Nanobody mutations against a DUF3599 family protein

The target is a DUF3599 family protein, possibly one domain of it: MSFQLPPIPEAILNTEVTITSNSGCDDFGNLLPDAINKSMFRYEFEKLVNKTQEGLNIRYIVNLFCNKLNFVVSEGDNVSFVIPDYCLIKGVVQSVSFPPNPDGSIHHFEIVVGEVTEHEL
The starting binder, a nanobody: QVQLQESGGGLVQAGGSLKLSCTASGLTFRNHITGWFRQIARKKREFVASIGYDRDNTNYLDSVKGRFIISRDDAKNTLYLQMNSLKPEDTAVYYCAARSRGGNLDNERGYSYWGQGTQVTVSS

Structure prediction before any mutation:
């Protein structure tokens, strides 16, 4: 019997997302080139509503889902992707989680991208 | 508490083979991108090989491609480096390492957990 849950259907992992990681500086203080990685994800918008003295503050985050990654995604990485015929989305990774299979292996990846902005194509 | 421990280093003649092992406590290799680096005397530590969450996702330093094979045994929680056709220039201290940050896989800055190293010496 398999200790694995079914994967996220590949058909809904249909958006190419670019994730850019800051590489920091070398031992002499020189900036290293950013790492640029791409993978196919499902995205879902989530509306956040905060009540303030001026009224409701509405913001959007994006949840990204995939089965496999060939690179590490970290808090603070920059995210961008295109929604065809609509806009370019940009944001910053706020968290990464790794829901497990019953055997403790990684089932899939979930990435929370916070405070996204929409940009004209 | 994460601890990584290498073993399997030693002295070998050129053309020979060694297999390095790395065991871990406090860390599960199948849930991390991991790899091997080496420190050649008087040089900066350099990337040798990495293995992804998927064991088939491997990357190698160009000078070791076809000679070195990184692998992982998930049941034993052990990372390996099979080193074949060894050359004197492969002489180095070899380190296993595990990533905690994004970035290029050959960049040591993304690896947060390191072993103490094991000496490999290849004689002519």
């Amino acid at each position: 019997m398999s200790f694995q849950l079914p994967p996220i259907p590949e058909a809904i992992l249909n958006t190419e997302v670019t994730i850019t990681s800051n590489s920091g500086c070398d031992d002499f203080g020189n900036l290293l080139p950013d790492a640029i990685n791409k993978s196919m994800f499902r995205y879902e918008f989530e509306k956040l509503v905060n009540k303030t003295q001026e009224g409701l503050n509405i913001r959007y985050i994006v949840n990204l889902f995939c089965n496999k990654l060939n690179f590490v995604v970290s808090e603070g990485d920059n995210v961008s992707f295109v929604i065809p015929d609509y806009c370019l989305i940009k944001g910053v990774v706020q968290s990464v989680s790794f829901p497990p299979n019953p055997d403790g292996s990684i089932h899939h990846f979930e990435i929370v991208v916070g405070e996204v902005t929409e940009h004209e194509l | 508490q994460v601890q990584l421990q290498e073993s399997g280093g030693g002295l070998v003649q050129a053309g020979g083979s060694l297999k390095l092992s790395c065991t871990a406590s406090g860390l599960t290799f199948r849930n991390h991108i991991t790899g091997w680096f080496r420190q050649i005397a008087r040089k900066k530590r350099e990337f040798v090989a990495s293995i992804g969450y998927d064991r088939d996702n491997t990357n190698y330093l160009d000078s070791v491609k076809g000679r070195f094979i990184i692998s992982r045994d998930d049941a034993k929680n052990t990372l390996y480096l099979q080193m074949n056709s060894l050359k004197p220039e492969d002489t180095a201290v070899y380190y296993c390492a595990a990533r905690s940050r994004g970035g290029n896989l050959d960049n040591e800055r993304g690896y947060s957990y390191w072993g103490q190293g094991t000496q490999v010496t290849v004689s002519s």
Every structure and every verdict below is a structure prediction model's view of the interface, and none of it has been measured in a laboratory.

Problem. The first round tries N57R + R101F + G102I on the starting binder, which is the first incumbent. Residues are counted straight along the chain. N57 sits in CDR2, while R101 and G102 are neighbors in CDR3. The model cannot place the starting binder on the target with confidence, so none of the three has a contact that can be trusted. The mutations add a positive charge in CDR2, and in CDR3 they trade a charged side chain for an aromatic one and a bare glycine for a greasy isoleucine. Relative to the incumbent, is the variant predicted to be a tighter or a looser binder of the target?

Solution. Looser, by prediction, so the starting binder remains the incumbent. The new R57, F101 and I102 have no dependable placement either. With no trusted contacts before or after, the structures do not explain the drop, and the three mutations cannot be told apart.

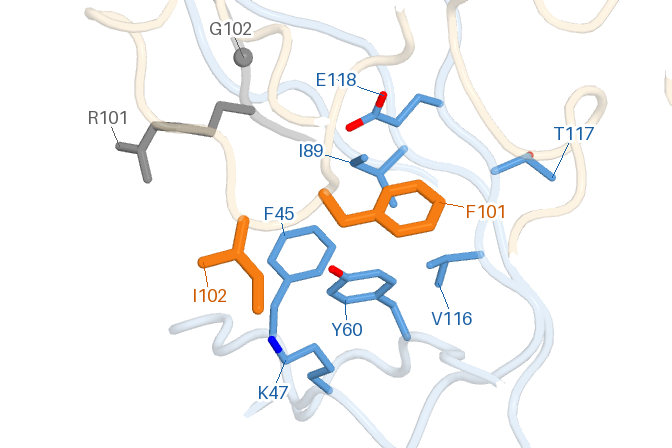
Close-up of R101F and G102I, with the old binder laid onto the new pose; the old side chains are gray, the new ones orange, and the target's residues, among them F45, Y60 and K90's neighbor I89, blue. Throughout, dashed lines are the polar contacts of just the one model drawn; the text counts only contacts that most of the models share.

Problem. This round makes I33L + R101P on the starting binder. I33 is in CDR1, and leucine keeps its greasy character and its size but branches differently. R101P puts a rigid, uncharged proline into CDR3. Neither old residue has a reliable target contact. Is the variant a stronger binder than the incumbent, as predicted?

Solution. No, weaker by prediction, and the incumbent stays. L33 and P101 are not confidently placed on the target. Proline restricts the backbone, which may suit this loop poorly, but the leucine changed at the same time and could equally be at fault.

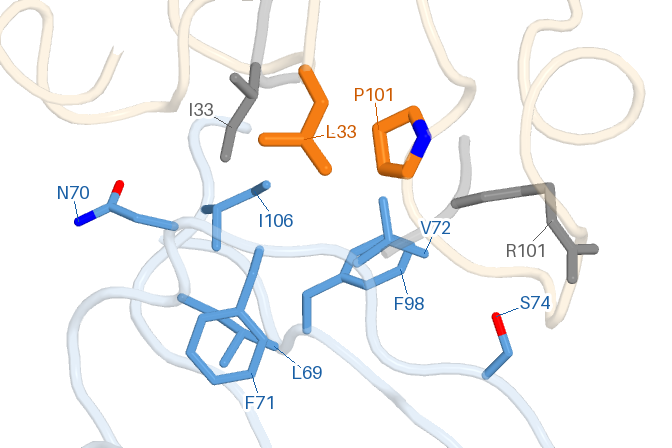
Close-up of I33L and R101P, with target residues including F71, V72, F98 and I106.

Problem. R101Y is made alone on the starting binder. The CDR3 arginine, with no trusted contact of its own, becomes a tyrosine: the positive charge goes, and an aromatic ring with a hydroxyl arrives. With R101Y, is predicted binding to the target tightened or loosened?

Solution. Loosened, by the model's reckoning, and the incumbent stays. Y101 has no settled position against the target. Here a single mutation carries the loss, so the model prefers arginine to tyrosine at this position, perhaps because the charge is useful. No contact is available to confirm that.

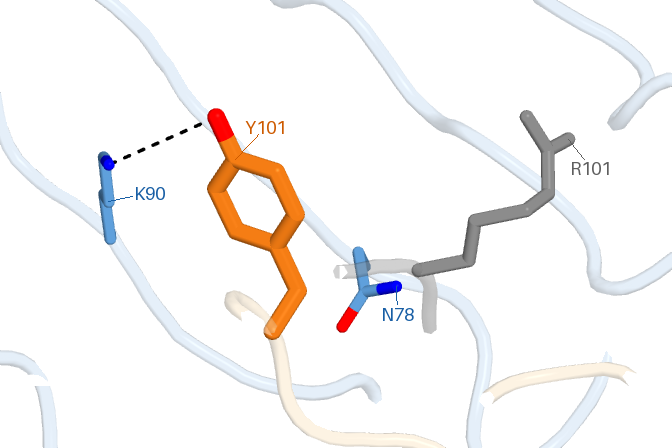
Close-up of R101Y, with the old binder laid onto the new pose and target residues N78 and K90 drawn.

Problem. G102E, also alone, replaces the smallest residue in CDR3 with a long, negatively charged one. G102 has no dependable contact in the starting binder. What consequence does G102E have for the predicted binding of the binder to the target?

Solution. Predicted binding becomes weaker, and the starting binder is still the incumbent. E102 finds no confident place on the target. Glutamate brings both bulk and charge where glycine had neither, and either may be unwelcome, though the structures cannot show which.

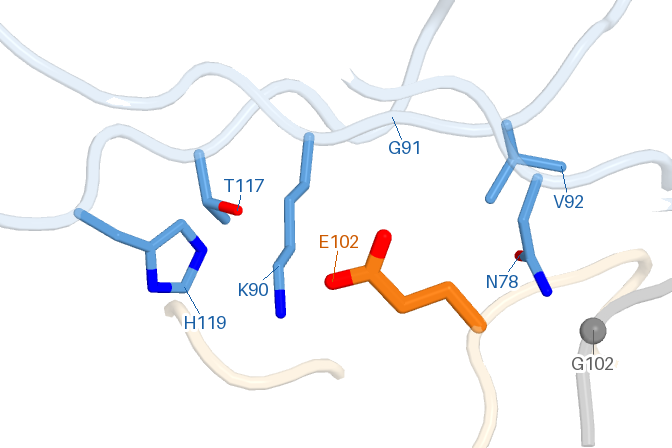
Close-up of G102E, with the old binder laid onto the new pose and target residues including N78, K90 and H119.

Problem. The next round combines N31Y + R99L + G103S on the starting binder. N31 in CDR1 becomes a large aromatic, R99 in CDR3 swaps its charge for a greasy side chain, and G103, further along CDR3, gains a small hydroxyl-bearing one. None of the old residues has a trusted contact. Is this a neutral change as far as predicted binding goes?

Solution. No, it is beneficial, and by a large margin: the variant is predicted to bind far better and becomes the new incumbent. The binder now has a confident position. Its Y31 lies against the target's F98 and I106, its L99 rests on V72, and S103 only grazes A35. A likely reason is that Y31 and L99 offer greasy surface to a greasy part of the target. The three arrive together, so the gain belongs to the set.

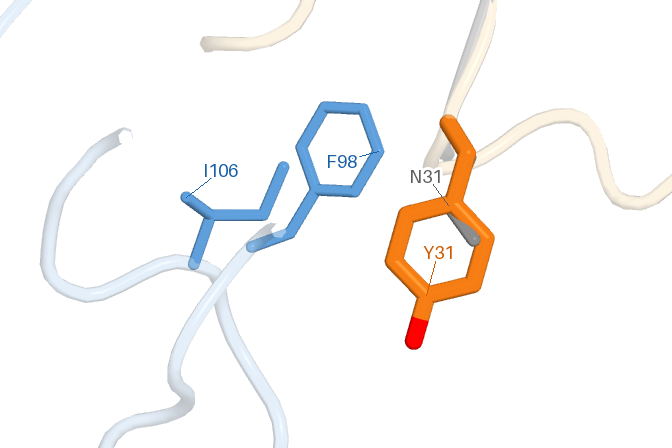
Close-up of N31Y, with the old binder laid onto the new pose and target residues F98 and I106 drawn.

Problem. I33F + Y53M is made on the new incumbent. I33 in CDR1 nestles against the target's F71 and V72. Y53 in CDR2 covers a wider patch: L69, F98, I106 and F109. Both replacements are hydrophobic, one a larger aromatic, the other a flexible chain without a ring. Keep or toss, going by predicted binding?

Solution. Toss; predicted binding worsens greatly, and the incumbent stays. The model no longer settles on a position for the binder, so F33 and M53 have no contacts to report. Greasiness is kept at both sites, so the loss probably reflects size and shape, but the pair does not show which site matters more.

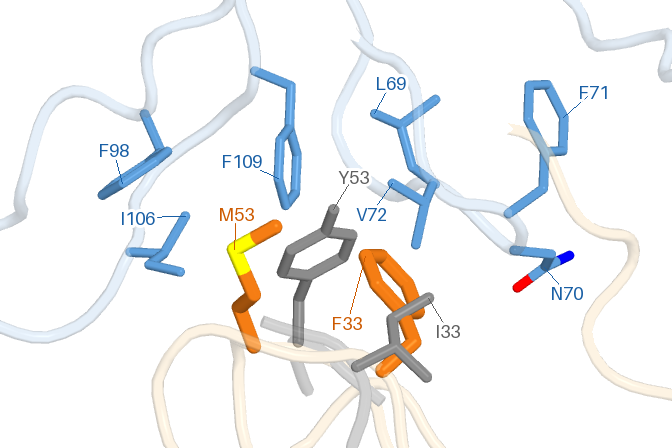
Close-up of I33F and Y53M, with target residues including L69, F71, V72, F98 and I106.

Problem. N104S shortens a polar CDR3 side chain. In the incumbent, N104 has no lasting contact with the target. Relative to the incumbent, is the variant predicted to be a tighter or a looser binder?

Solution. Looser, by prediction, so N104 is retained. S104 makes no lasting target contact either. The contacts therefore do not explain the result; an effect on the shape of the loop is possible but unseen.

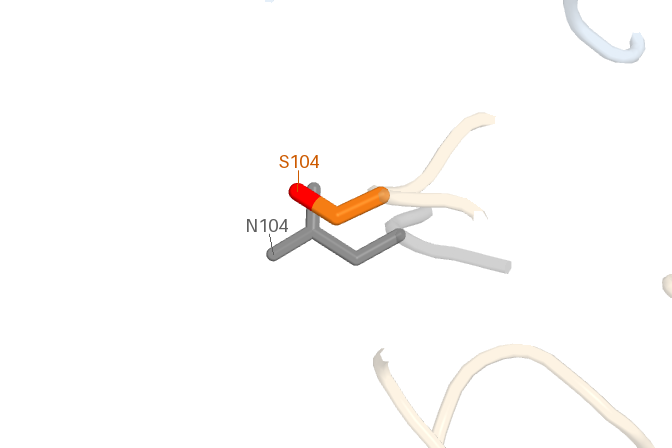
Close-up of N104S; no target residue is close enough to be drawn.

Problem. I33V + S100G is tried on the incumbent. I33 packs against the target's F71 and V72, and valine is slightly smaller. S100 in CDR3 uses its backbone, not its side chain, to hydrogen-bond with the target's S74. Is the variant predicted to be a stronger binder than the incumbent?

Solution. No, it is predicted to be much weaker, and the incumbent stays. Neither V33 nor G100 has a confident placement. Glycine could still offer a backbone hydrogen bond, but it makes the loop more flexible, which may make that bond harder to hold. The trimmed side chain at 33 may matter as much.

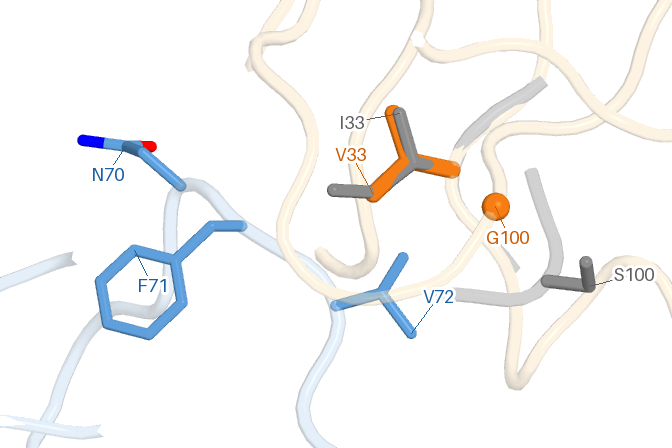
Close-up of I33V and S100G, with target residues N70, F71 and V72 drawn.

Problem. This round makes R30H + N57Y. In CDR1, the side chain of R30 hydrogen-bonds to the backbone of the target's G104, and it also lies against I106. In CDR2, N57 hydrogen-bonds to N70. With these mutations, is predicted binding tightened or loosened?

Solution. Loosened, and heavily, in the model's view; the incumbent stays. H30 and Y57 have no settled contacts. Histidine is shorter than arginine and may not reach the same partners, while tyrosine is much bulkier than asparagine. The round does not separate the two.

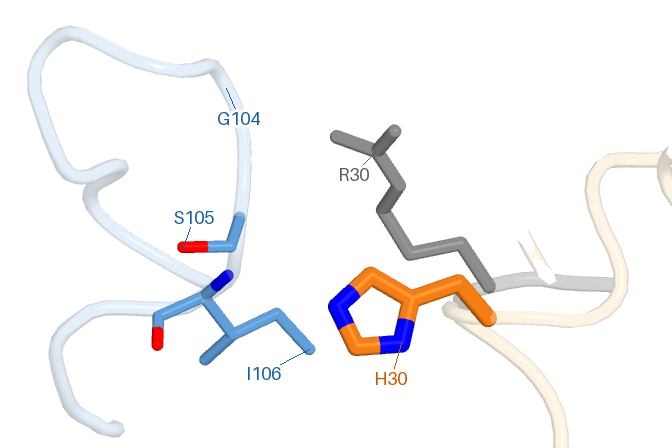
Close-up of R30H, with target residues G104, S105 and I106 drawn.

Problem. N57D + S100T is made on the incumbent. N57 hydrogen-bonds to the target's N70, and aspartate has a similar shape with a negative charge. S100 holds S74 through its backbone, and threonine adds one methyl group to serine. What consequence does the pair have for predicted binding?

Solution. Predicted binding becomes stronger, and the variant is the new incumbent. D57 is left with only a marginal touch on N70, while T100 keeps the backbone hydrogen bond to S74. Elsewhere, the backbone of the binder's G102 gains a hydrogen bond to the target's N37. That new bond may outweigh the one lost at 57, but the credit stays with the pair.

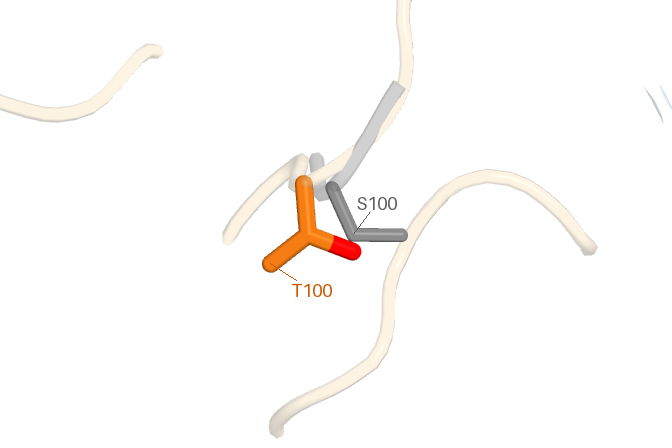
Close-up of S100T; no target residue is close enough to be drawn.

Problem. I33W + R109D comes next. I33 still packs against F71 and V72. R109 in CDR3 forms a salt bridge with the target's D27 and lies against D26. Is this a neutral change for predicted binding?

Solution. No, it is detrimental, with a large predicted loss, and the incumbent stays. W33 and D109 cannot be placed with confidence. The plainest suspect is charge: aspartate at 109 would face two target aspartates and repel them. The much larger tryptophan may also contribute.

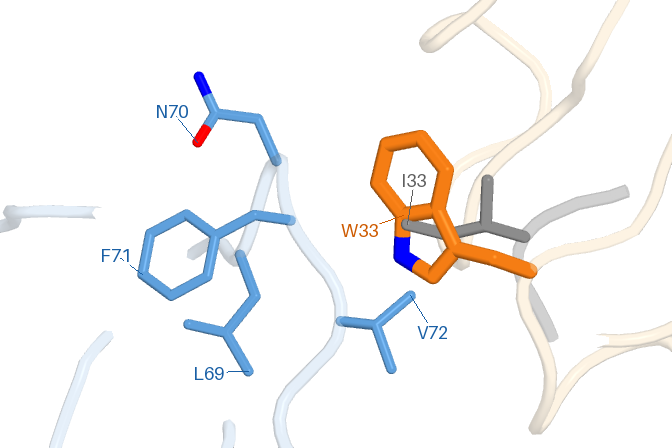
Close-up of I33W, with target residues L69, N70, F71 and V72 drawn.

Problem. I33T + Y53D + L99D changes three binder residues that all meet greasy parts of the target: I33 on F71 and V72, Y53 on L69, F98, I106 and F109, and L99 on V72. Keep or toss, by predicted binding?

Solution. Toss; predicted binding is far worse, and the incumbent stays. None of the three new residues has a reliable contact. Polar or charged side chains are a poor match for hydrophobic neighbors, which probably accounts for much of the loss, though not for how it divides among the three.

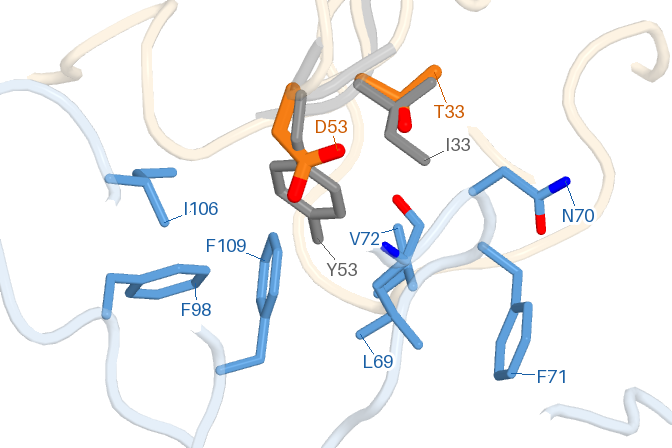
Close-up of I33T and Y53D, with the variant laid onto the earlier design's pose and target residues including F71, V72, F98 and I106.

Problem. L99P is made alone. L99 in CDR3 rests on the target's V72. Proline is also nonpolar, but its ring ties the side chain to the backbone. Relative to the incumbent, is the variant predicted to be tighter or looser?

Solution. Much looser, by prediction, and the incumbent stays. P99 has no confident position. With a single mutation, the loss can be assigned to this site. Since proline is nonpolar too, the likelier reason is its rigidity and shape.

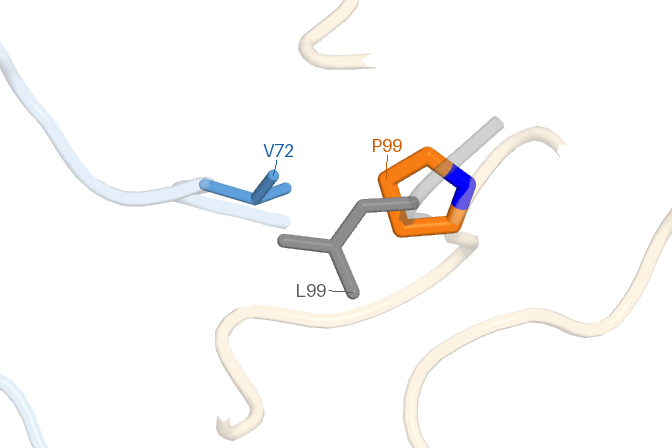
Close-up of L99P, with target residue V72 drawn.

Problem. Y53F + T100N is tried. Y53 packs against L69, F98, I106 and F109, and phenylalanine keeps the ring while losing the hydroxyl. T100 bonds to S74 through its backbone, which asparagine also possesses. Is the variant predicted to be a stronger binder than the incumbent?

Solution. No, far weaker by prediction, and the incumbent stays. F53 and N100 are both without a trusted placement. The known contacts do not explain so large a drop, since the ring and the backbone both survive on paper. Either mutation could be responsible.

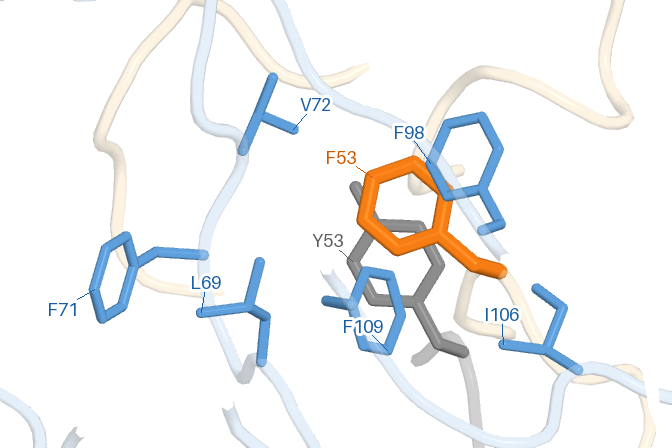
Close-up of Y53F, with target residues including L69, F71, F98, I106 and F109.

Problem. N104S is made on the present incumbent, which carries D57 and T100. N104 has no lasting contact with the target here. With N104S, is predicted binding tightened or loosened?

Solution. Tightened, as the model sees it, and the variant becomes the new incumbent. S104 still does not touch the target in any lasting way. The gains are at its neighbors: the side chain of R101 now hydrogen-bonds to the backbone of the target's S23, and the backbone of G102 adds a bond to S21. The benefit is probably indirect, through the loop. The same mutation lost before D57 and T100 were in place, so its value depends on its surroundings.

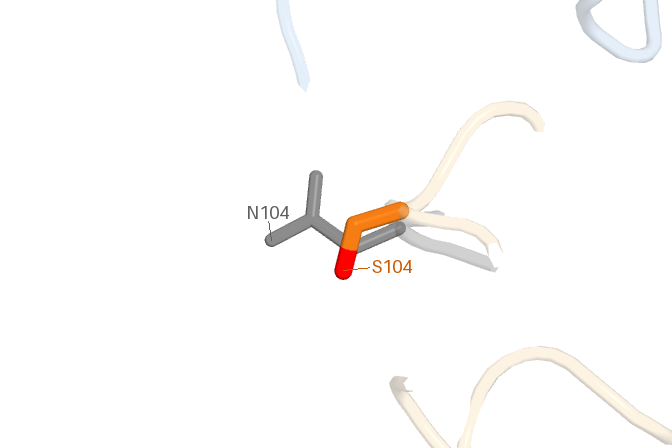
Close-up of N104S; no target residue is close enough to be drawn.

Problem. Y31A + R101K + G102E is made on the incumbent. Y31 covers F98 and I106. R101 packs against S23 and hydrogen-bonds to its backbone. G102 bonds through its own backbone to S21 and N37. What consequence does the trio have for predicted binding?

Solution. Predicted binding becomes far weaker, and the incumbent stays. A31, K101 and E102 have no dependable contacts. Alanine gives up nearly all of the tyrosine's greasy surface, a likely part of the loss. Lysine keeps the positive charge at 101, so charge there is not enough to rescue the trio.

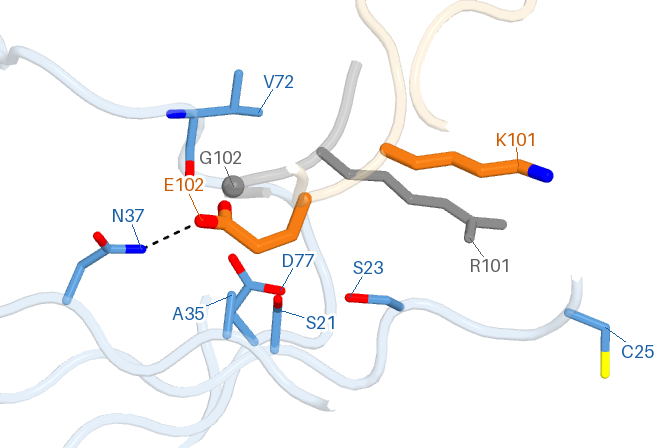
Close-up of R101K and G102E, with target residues including S21, S23, A35 and N37.

Problem. R101F + S103G is made on the incumbent. R101 has its side-chain hydrogen bond to the backbone of S23, and S103 only brushes S21 and A35. Is this a neutral change for predicted binding?

Solution. No, it is detrimental, with a large predicted loss. F101 and G103 are not confidently placed. Phenylalanine cannot make the hydrogen bond that arginine makes, which may be the main cause, but the change at 103 is not ruled out.

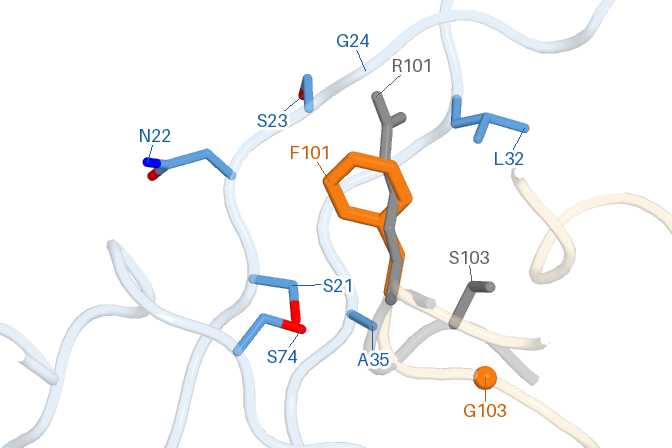
Close-up of R101F and S103G, with target residues including S21, S23, L32 and S74.

The incumbent is therefore the overall best. It carries N31Y, N57D, R99L, S100T, G103S and N104S, and is predicted to bind far better than the starting binder, with a confident interface.

The final binder: QVQLQESGGGLVQAGGSLKLSCTASGLTFRYHITGWFRQIARKKREFVASIGYDRDDTNYLDSVKGRFIISRDDAKNTLYLQMNSLKPEDTAVYYCAALTRGSSLDNERGYSYWGQGTQVTVSS

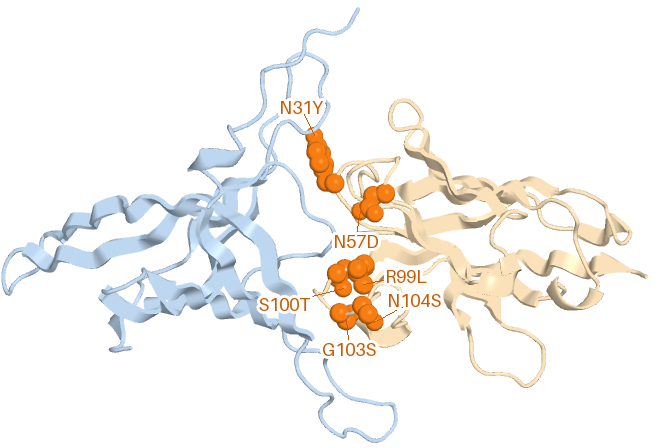
The whole final complex, with the target pale blue, the binder pale orange, and the side chains that differ from the start shown as orange spheres.

What does this target want from a binder, as far as the predictions go? They favor greasy side chains of a fitting shape against its hydrophobic patch. Y31 and Y53 cover F98 and I106, with Y53 also reaching L69 and F109, while I33 and L99 meet F71 and V72. At 33, leucine, phenylalanine, valine, tryptophan and threonine all come out worse, and at 53 so do methionine, aspartate and phenylalanine, though always alongside other mutations. At 99, proline fails by itself.

Around that patch, the predictions favor matched charges and hydrogen bonds. R109 pairs with D27, and D54, never varied here, pairs with K68. R30 reaches the backbone of G104, and R101 that of S23. Tyrosine at 101 is worse by itself in the starting binder; lysine, phenylalanine and proline lose only in company. G102 is best left small, since its backbone does the bonding and glutamate alone already hurts in the starting binder. Threonine at 100 belongs to a winning pair and bonds to S74 through its backbone.

The changes to avoid are charge or polarity against the greasy patch, a negative charge facing D26 and D27, and proline at 99. Positions that hardly touch the target still deserve testing, and retesting once their surroundings change, as S104 shows.